The target is aspartate 1-decarboxylase from Desulfovibrio, with this sequence: MERKEVTHMLVGVQPQGQGTIRVVGAKLHGIVVTESKLNYHGSITIDTDILEAARLLPLEYVYIWNKHSGSRIETYVLPGPRGSGVVCLNGAAARTCQVGDEIIVASSREIPVSDYHDGFSCRVLTFDQSGELPNRVAEKLEYRVAAKDDGTEFVIMDMATGQEWIG

The starting design is an 89-residue minibinder: GLEELLLEKLEELKEELKNFMGFKLKIKAEPKEPNILGISVKNENLDTARLFFVDLRKIKSKKDVDAAVAKQKQKIKAWVEKHAEEANQ

Computed backbone of the complex, before any changes:
């Protein structure tokens, strides 16, 4: 099957100035809620292996988008047991999501414009729910941007194959 | 077939565990994916819930049904016991 190029160049579009720019930090696309604890402090506990694969930090704020209900909330991340596939919503978050719901978890960062210019990347993970353990990482993608002489380059890399991801 | 037998055995398990350790447990089995049966367990006393999975592709005989049910029973009991310990702290 012929592979299509997904690299893009935004001609004449480069970051300017000094301040900061708000970007995507990490994204967990299609992860499933495995546990809930309504009577706990608000947070989301996620398998530490998944956090490491996504480069999500403990106590980092994330948005949670529930594909089932359409709700969107914000809370912070706590590390959970490695290899468990755990995604546990604690406190008020548990009222908006039920065990079994498919969600999107995404963080954001404000970074200096100079860091964006020098090269920035974020991790996007997809998940396989077909096995005995939930939330096995299926794809580990890295969205990369870099300033080039004539604009901004955007590339998606599949970290398992080391090849450009074509979708 | 074997899936029907599994669901029948899981209904027996639901009745067996409904008051395990004095907790009111709601147990519900539903398909999650074409080959995955999801078992949600809610502890109504502690307002906690957890999803357990059975891979239907591994169910090839009546012996496999019994083993799968026994495995889930052990997992559910362990999960409930852990929360009971945490609630006492």
């Amino acid at each position: 099957m012929e592979r299509k190029e997904v690299t893009h160049m935004l001609v004449g579009v480069q970051p300017q100035g000094q301040g900061t720019i708000r970007v995507v930090g990490a994204k967990l696309h299609g992860i499933v809620v495995t546990e809930s604890k309504l009577n706990y402090h608000g947070s989301i506990t996620i398998d530490t292996d998944i956090l490491e694969a996504a480069r999500l930090l403990p106590l980092e704020y994330v948005y949670i988008w529930n594909k089932h209900s359409g709700s969107r909330i914000e809370t912070y991340v706590l590390p959970g047991p490695r290899g468990s596939g755990v995604v546990c919503l604690n406190g008020a978050a548990a009222r908006t999501c039920q065990v079994g719901d498919e969600i999107i978890v995404a963080s954001s960062r404000e970074i200096p414009v100079s860091d964006y210019h020098d090269g920035f990347s974020c991790r996007v993970l997809t998940f396989d729910q077909s096995g005995e353990l939930p939330n096995r990482v299926a794809e580990k993608l890295e969205y990369r941007v870099a300033a080039k002489d004539d604009g901004t380059e955007f590339v998606i890399m599949d970290m398992a194959t080391g090849q450009e991801w074509i979708g | 077939g074997l899936e029907e037998l599994l669901l029948e055995k899981l209904e027996e398990l639901k009745e067996e565990l409904k008051n395990f350790m004095g907790f009111k447990l709601k147990i519900k089995a539903e398909p999650k994916e074409p080959n995955i049966l999801g078992i949600s367990v809610k502890n109504e006393n502690l307002d906690t819930a957890r999803l357990f999975f059975v891979d239907l592709r591994k169910i090839k005989s009546k012996k496999d049904v019994d083993a799968a049910v026994a495995k889930q029973k052990q997992k559910i009991k362990a999960w409930v016991e852990k929360h009971a310990e945490e609630a006492n702290q």

All structures and binding outcomes here are computational estimates, and none has been measured.

The site centres on an exposed strand of the target. The binder's third strand lies alongside it, with D47, A49 and L51 making backbone hydrogen bonds to target L38, S36 and T34. Beside this pairing sit target V99 and G100. A target loop running from Q129 to P134 forms another part of the site, and the binder's second helix reaches target E35, K37 and E132. Each mutant is made from, and compared with, the reference, meaning the best design so far.

## Mutant 1: R50→H

R50, on the binder's third strand, rests against target E35. With histidine here, the mutant scores level with the starting design, which stays the reference. H50 only grazes target T34, E35 and V99, and binder W79 loses its hydrogen bond to target E35, while binder F53 gains contact with the target loop. The long arginine side chain seems to contribute little.

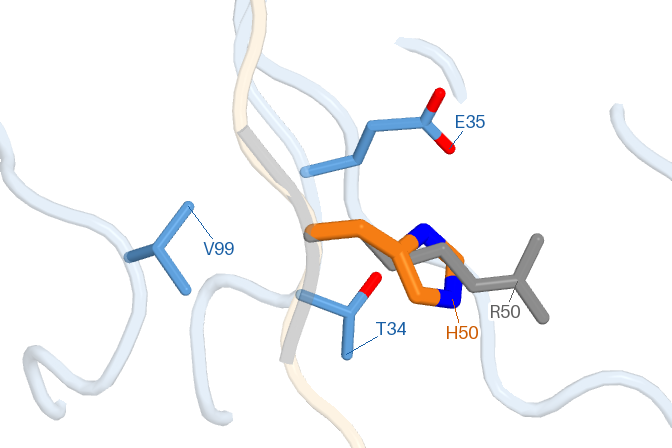
R50→H near target T34, E35 and V99, with the old side chain in gray, the new one in orange and target residues in blue. Here and below, any dashes link polar atoms that lie close in one sampled model; a bond that most other predictions lack is treated as absent in the text.

## Mutant 2: D47→G

D47 pairs its backbone with target L38 and also packs against that residue. Removing the side chain makes no appreciable difference in the prediction, and the change is not kept. Glycine gives up the packing but retains the hydrogen bond, which suggests that the backbone does most of the work here.

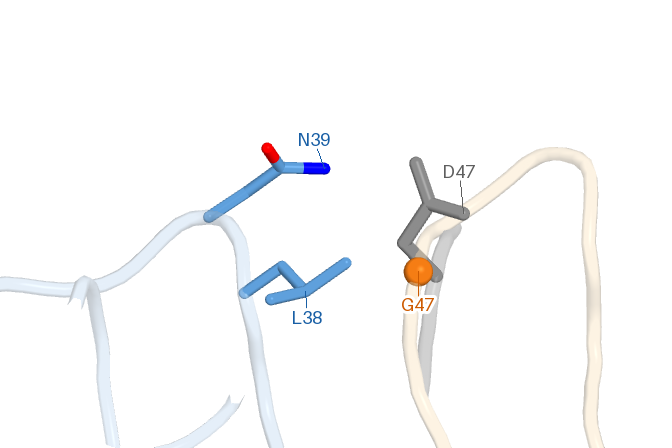
D47→G beside target L38 and N39.

## Mutant 3: D47→E + R50→F + R57→K + K82→R

In the reference, D47 pairs with target L38, R50 lies against target E35, and loop residue R57 hydrogen-bonds to the backbone of target S130. K82, on the second helix, has no consistent partner on the target. The combination is predicted to weaken binding and is dropped. The mutant cannot be placed reliably on the target, so there are no contacts to show which change is responsible.

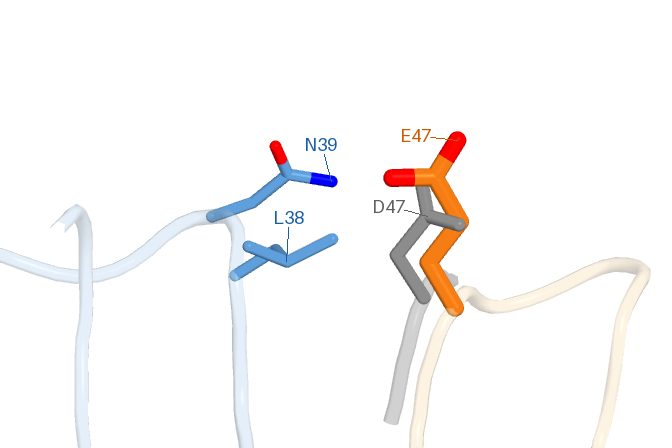
D47→E with target L38 and N39.

## Mutant 4: K63→E

K63 sits on the second helix and makes no lasting contact with the target. Reversing its charge is expected neither to help nor to hurt, so the reference stands. E63 also stays clear of the target, the likely reason its charge matters so little. Elsewhere, binder E86 picks up a hydrogen bond to target Y40, without evident benefit.

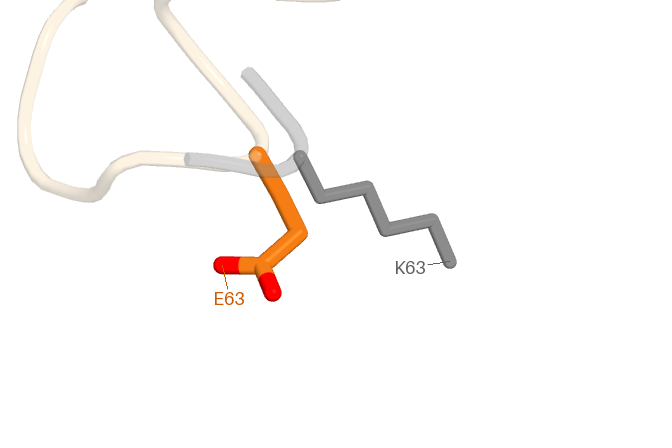
K63→E, with no target residue near enough to draw.

## Mutant 5: K32→I + F53→D + D55→G + E86→I

K32, on the first strand, hydrogen-bonds to the backbone of target G100. On the third strand, F53 leans on target P134, and D55 brushes target S130 and E132. E86, on the second helix, forms a salt bridge with target K37.

This mutant scores far below the reference and is discarded. No dependable bound structure emerges. Putting a charged aspartate where a ring met the target's nonpolar proline is plausibly costly, and glycine may loosen the strand, but the effects cannot be separated.

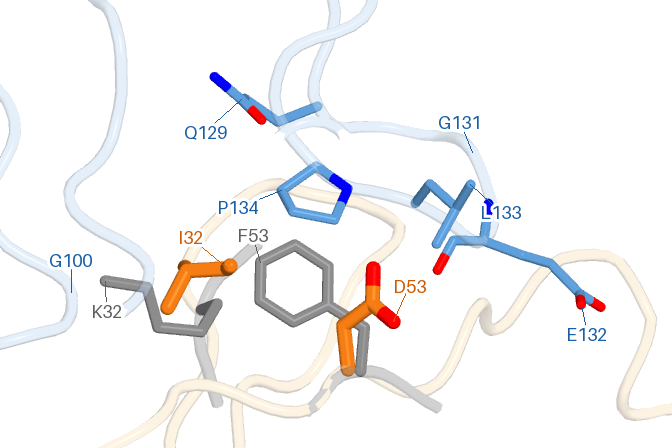
F53→D and K32→I with target G100, Q129 and G131 to P134.

## Mutant 6: F53→L

Here F53, the aromatic residue against target P134, changes alone. The mutant comes out far ahead in the prediction and becomes the reference.

L53 keeps the contact with target P134 and also packs against target E132. Nearby, binder D55 gains a backbone hydrogen bond with target E132, while binder H83 stops packing against target K37. Leucine is hydrophobic like phenylalanine, but smaller and more flexible. It probably fits the target loop better, letting the neighbouring backbone settle close enough to bond.

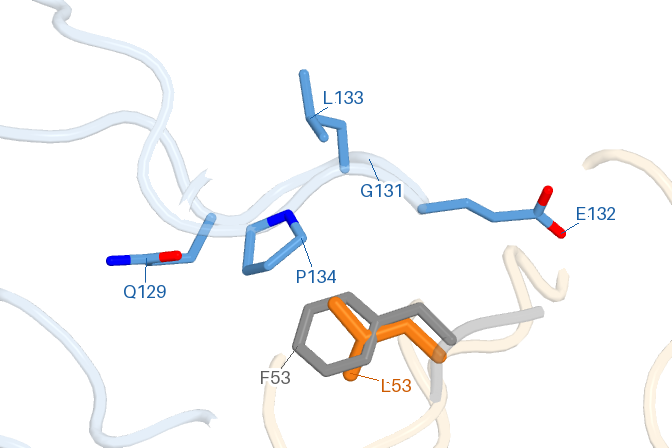
F53→L beside target Q129, G131, E132, L133 and P134.

## Mutant 7: R57→V

R57 reaches from a binder loop to hydrogen-bond with the backbone of target S130. The valine mutant scores about the same as the reference and is not carried forward. V57 has no stable contact with the target, and its neighbour K58 loses a salt bridge to target E132. These polar links may be worth little because water can satisfy the same groups.

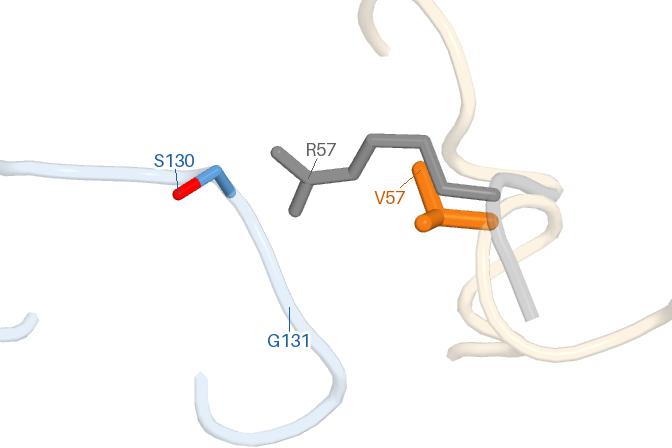
R57→V near target S130 and G131.

## Mutant 8: K32→F

Binder K32 lies against target G100 and hydrogen-bonds to its backbone. Phenylalanine is predicted to strengthen binding, and it joins L53 in the new reference. The hydrogen bond is gone, and the ring now rests on target V32. Covering a nonpolar valine probably returns more than a hydrogen bond from a flexible, well-hydrated lysine.

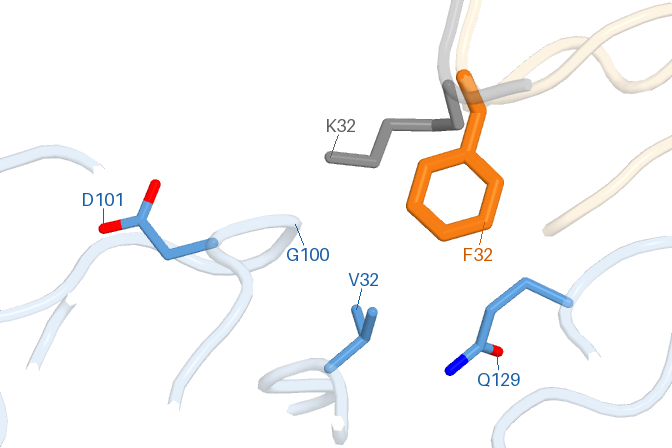
K32→F with target V32, G100, D101 and Q129.

## Mutant 9: D47→Q + R50→V + L51→F + E86→A

D47 and L51 pair with and pack against target L38 and T34, respectively. R50 touches target E35, and in this reference E86 hydrogen-bonds to target Y40. The prediction is roughly a tie, so none of the changes is kept.

Q47 and F51 preserve the backbone pairing, and the larger F51 spreads over target V32, T34, V99 and G100. However, V50 only skims the surface, A86 lets go of the target, and binder L46 loses a backbone hydrogen bond with target N39. Gains and losses may cancel, or all may be small.

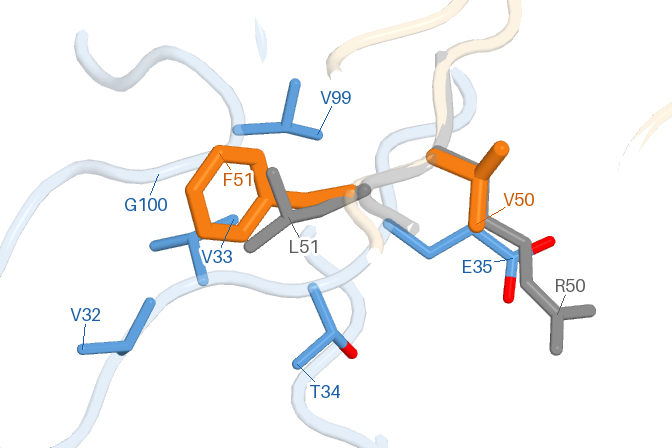
L51→F and R50→V with target V32 to E35, V99 and G100.

## Mutant 10: S40→K

Binder S40, on the second strand, is only just within reach of target V99. Lysine leaves predicted binding about where it was, and the reference holds. K40 packs against target V99 and hydrogen-bonds to its backbone. The cost of immobilizing a long side chain may offset these additions.

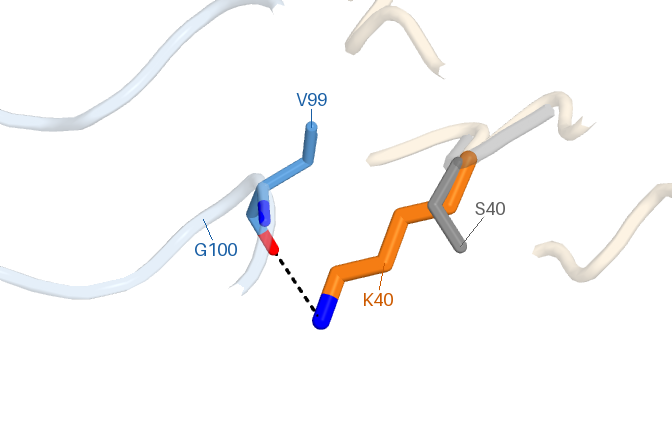
S40→K beside target V99 and G100.

## Mutant 11: D55→K

D55 packs against target E132 and shares a backbone hydrogen bond with it. The lysine mutant is expected to be a weaker binder, so aspartate stays.

K55 bonds to the backbone of target G131 instead. Binder L53 loses its packing against target E132, and binder I36 shifts from target S130 and G131 to target Q129. A positive charge near a glutamate looks attractive, but no salt bridge appears. The fit against this loop seems to matter more than matching charges.

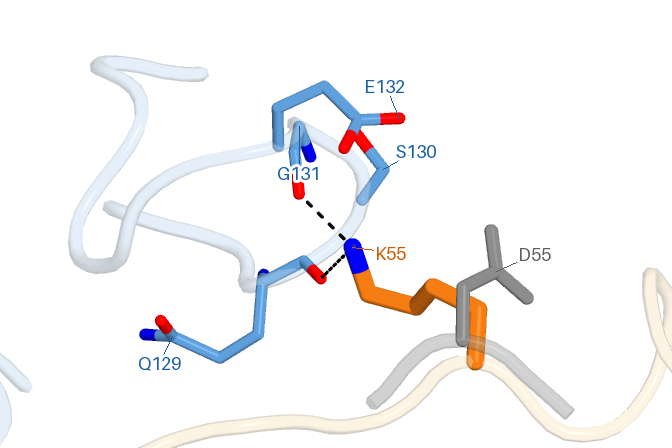
D55→K with target Q129, S130, G131 and E132.

## Mutant 12: E33→G + I36→K + D47→G + W79→F

Binder E33, on the first strand, touches target Q129, and I36, on the second, covers target S130 and G131. D47 pairs with target L38, and helix residue W79 hydrogen-bonds to target E35. The mutant comes out behind in the prediction and is set aside.

G33 and F79 lose touch with the target, while G47 keeps its pairing and binder R50 gains a salt bridge to target E35. K36 bonds to the backbone of target Q129 and G131 and packs against target E132, which loses its contacts with binder L53 and D55. Since D47→G was neutral in an earlier background, suspicion falls on the other changes. A disturbed fit at the loop, as in mutant 11, is a plausible cause.

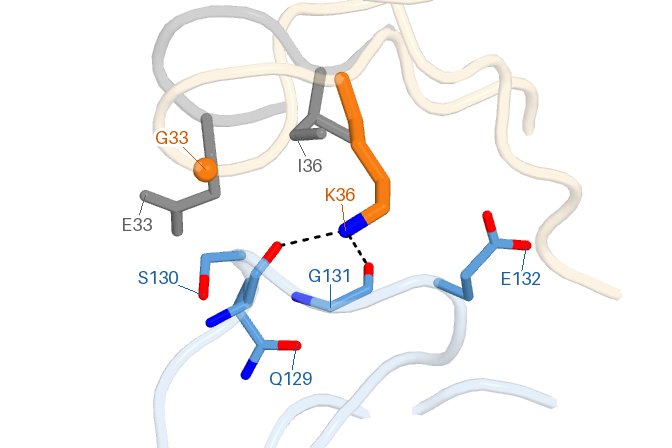
I36→K and E33→G with target Q129 to E132.

## Mutant 13: L53→Q

L53 sits against target E132 and P134. Glutamine is expected to hurt binding greatly, and leucine is retained. Q53 still touches target P134 and adds a hydrogen bond to the backbone of target G131. But it no longer packs against target E132, and binder D55 loses its backbone bond there. As glutamine and leucine are similar in size, the position appears to need leucine's nonpolar, branched shape as well as its modest bulk.

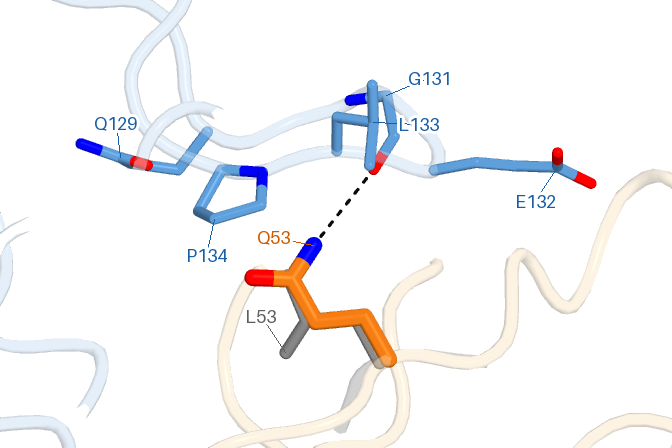
L53→Q beside target Q129 and G131 to P134.

## Mutant 14: E33→R + D47→S + T48→L + V54→Y

Binder E33 rests on target Q129. Along the third strand, D47 pairs with target L38, T48 lies against target K37, and V54 has only glancing contact with target E132. The mutant scores above the reference and replaces it, carrying all four changes forward.

R33 still touches target Q129 and adds a salt bridge to target E102. S47, L48 and Y54 make much the same contacts as their predecessors. Target E132 gains packing from binder K58 and loses its salt bridge with binder K71. Swapping a negative charge for a positive one near target E102 is an appealing explanation, but none of these changes is tested alone.

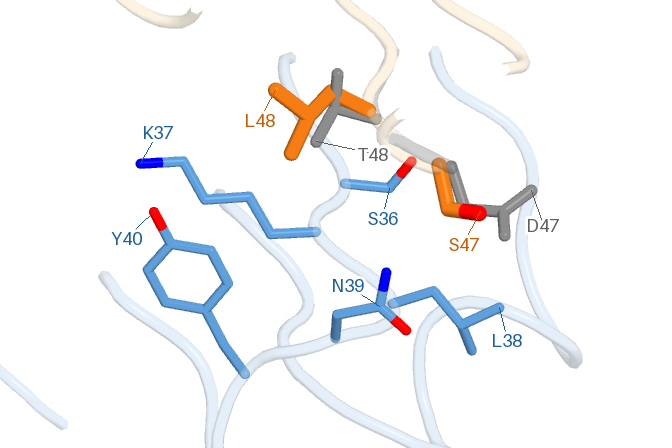
D47→S and T48→L with target S36, K37, L38, N39 and Y40.

## Mutant 15: S40→K

In the updated reference, binder S40 still makes only faint contact with target V99. Lysine again scores on a par with serine and is not adopted. It makes the same packing contact and hydrogen bond with target V99 as in mutant 10, suggesting that extra contact here adds little in either background.

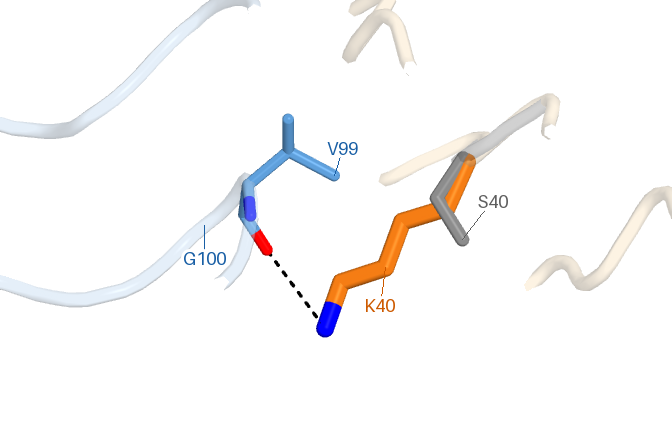
S40→K with target V99 and G100.

## Mutant 16: R33→E + A49→Y + L53→Y + K58→H

Binder R33 and K58 form salt bridges with target E102 and E132, respectively. A49 pairs with target S36 and touches target V99, while L53 lies against target E132 and P134. This mutant is expected to be a far weaker binder, and the reference is unchanged.

Its position on the target is too uncertain for contacts to be read. Tyrosine may crowd the strand pairing at position 49, and at 53 it restores the aromatic bulk that leucine removed. Replacing the salt-bridging residues may add to the cost, though no single change can be blamed.

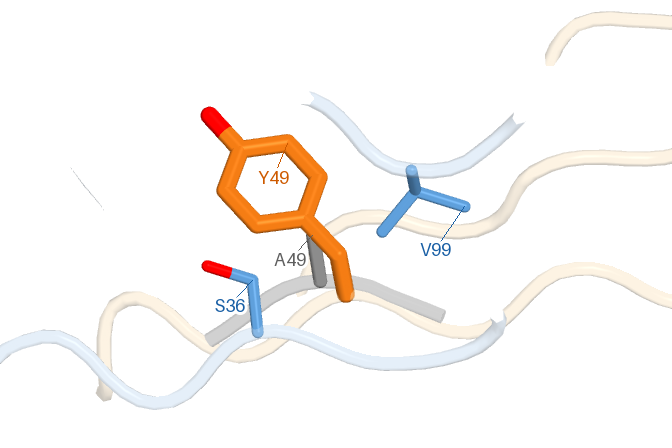
A49→Y beside target S36 and V99.

## The resulting design

The best design is mutant 14, which carries K32→F + E33→R + D47→S + T48→L + F53→L + V54→Y. It scores far above the starting design, and its interface is modelled with confidence.

Its sequence is: GLEELLLEKLEELKEELKNFMGFKLKIKAEPFRPNILGISVKNENLSLARLFLYDLRKIKSKKDVDAAVAKQKQKIKAWVEKHAEEANQ

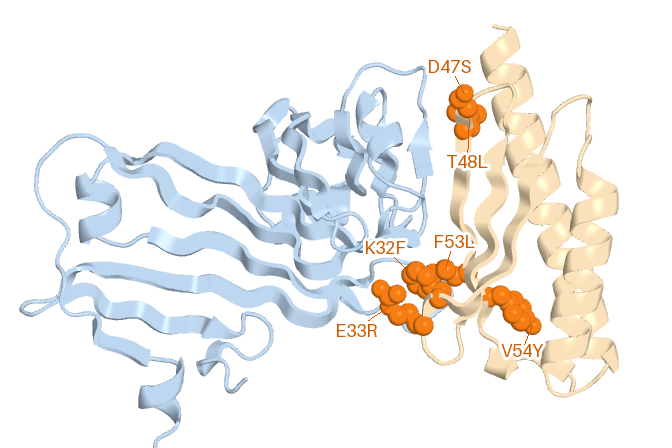
The whole final complex, with the target in pale blue, the binder in pale orange and side chains that differ from the start as orange spheres.

## What this target wants

The predictions favor a binder strand that pairs with target L38, S36 and T34 through positions 47, 49 and 51. Position 47 accepts several side chains. The best design keeps a small alanine at 49 and a hydrophobic residue at 51, both against target V99.

The clearest preference is for leucine at binder position 53, against target E132 and P134, with D55 and I36 holding the same loop. Phenylalanine at binder position 32, covering target V32, is also favored. Arginine at 33, near target E102, belongs to a favored combination, although its own share is unknown. Single changes at binder positions 40, 50, 57 and 63 make little predicted difference.

The predictions argue against a polar or aromatic residue at 53 and against lysine at 55. Lysine at 36 and a bulky residue at 49 are suspect too, on the weaker evidence of combined changes. Above all, they favor preserving the close fit of binder L53 and D55 against target E132 over trading it for new hydrogen bonds elsewhere on that loop.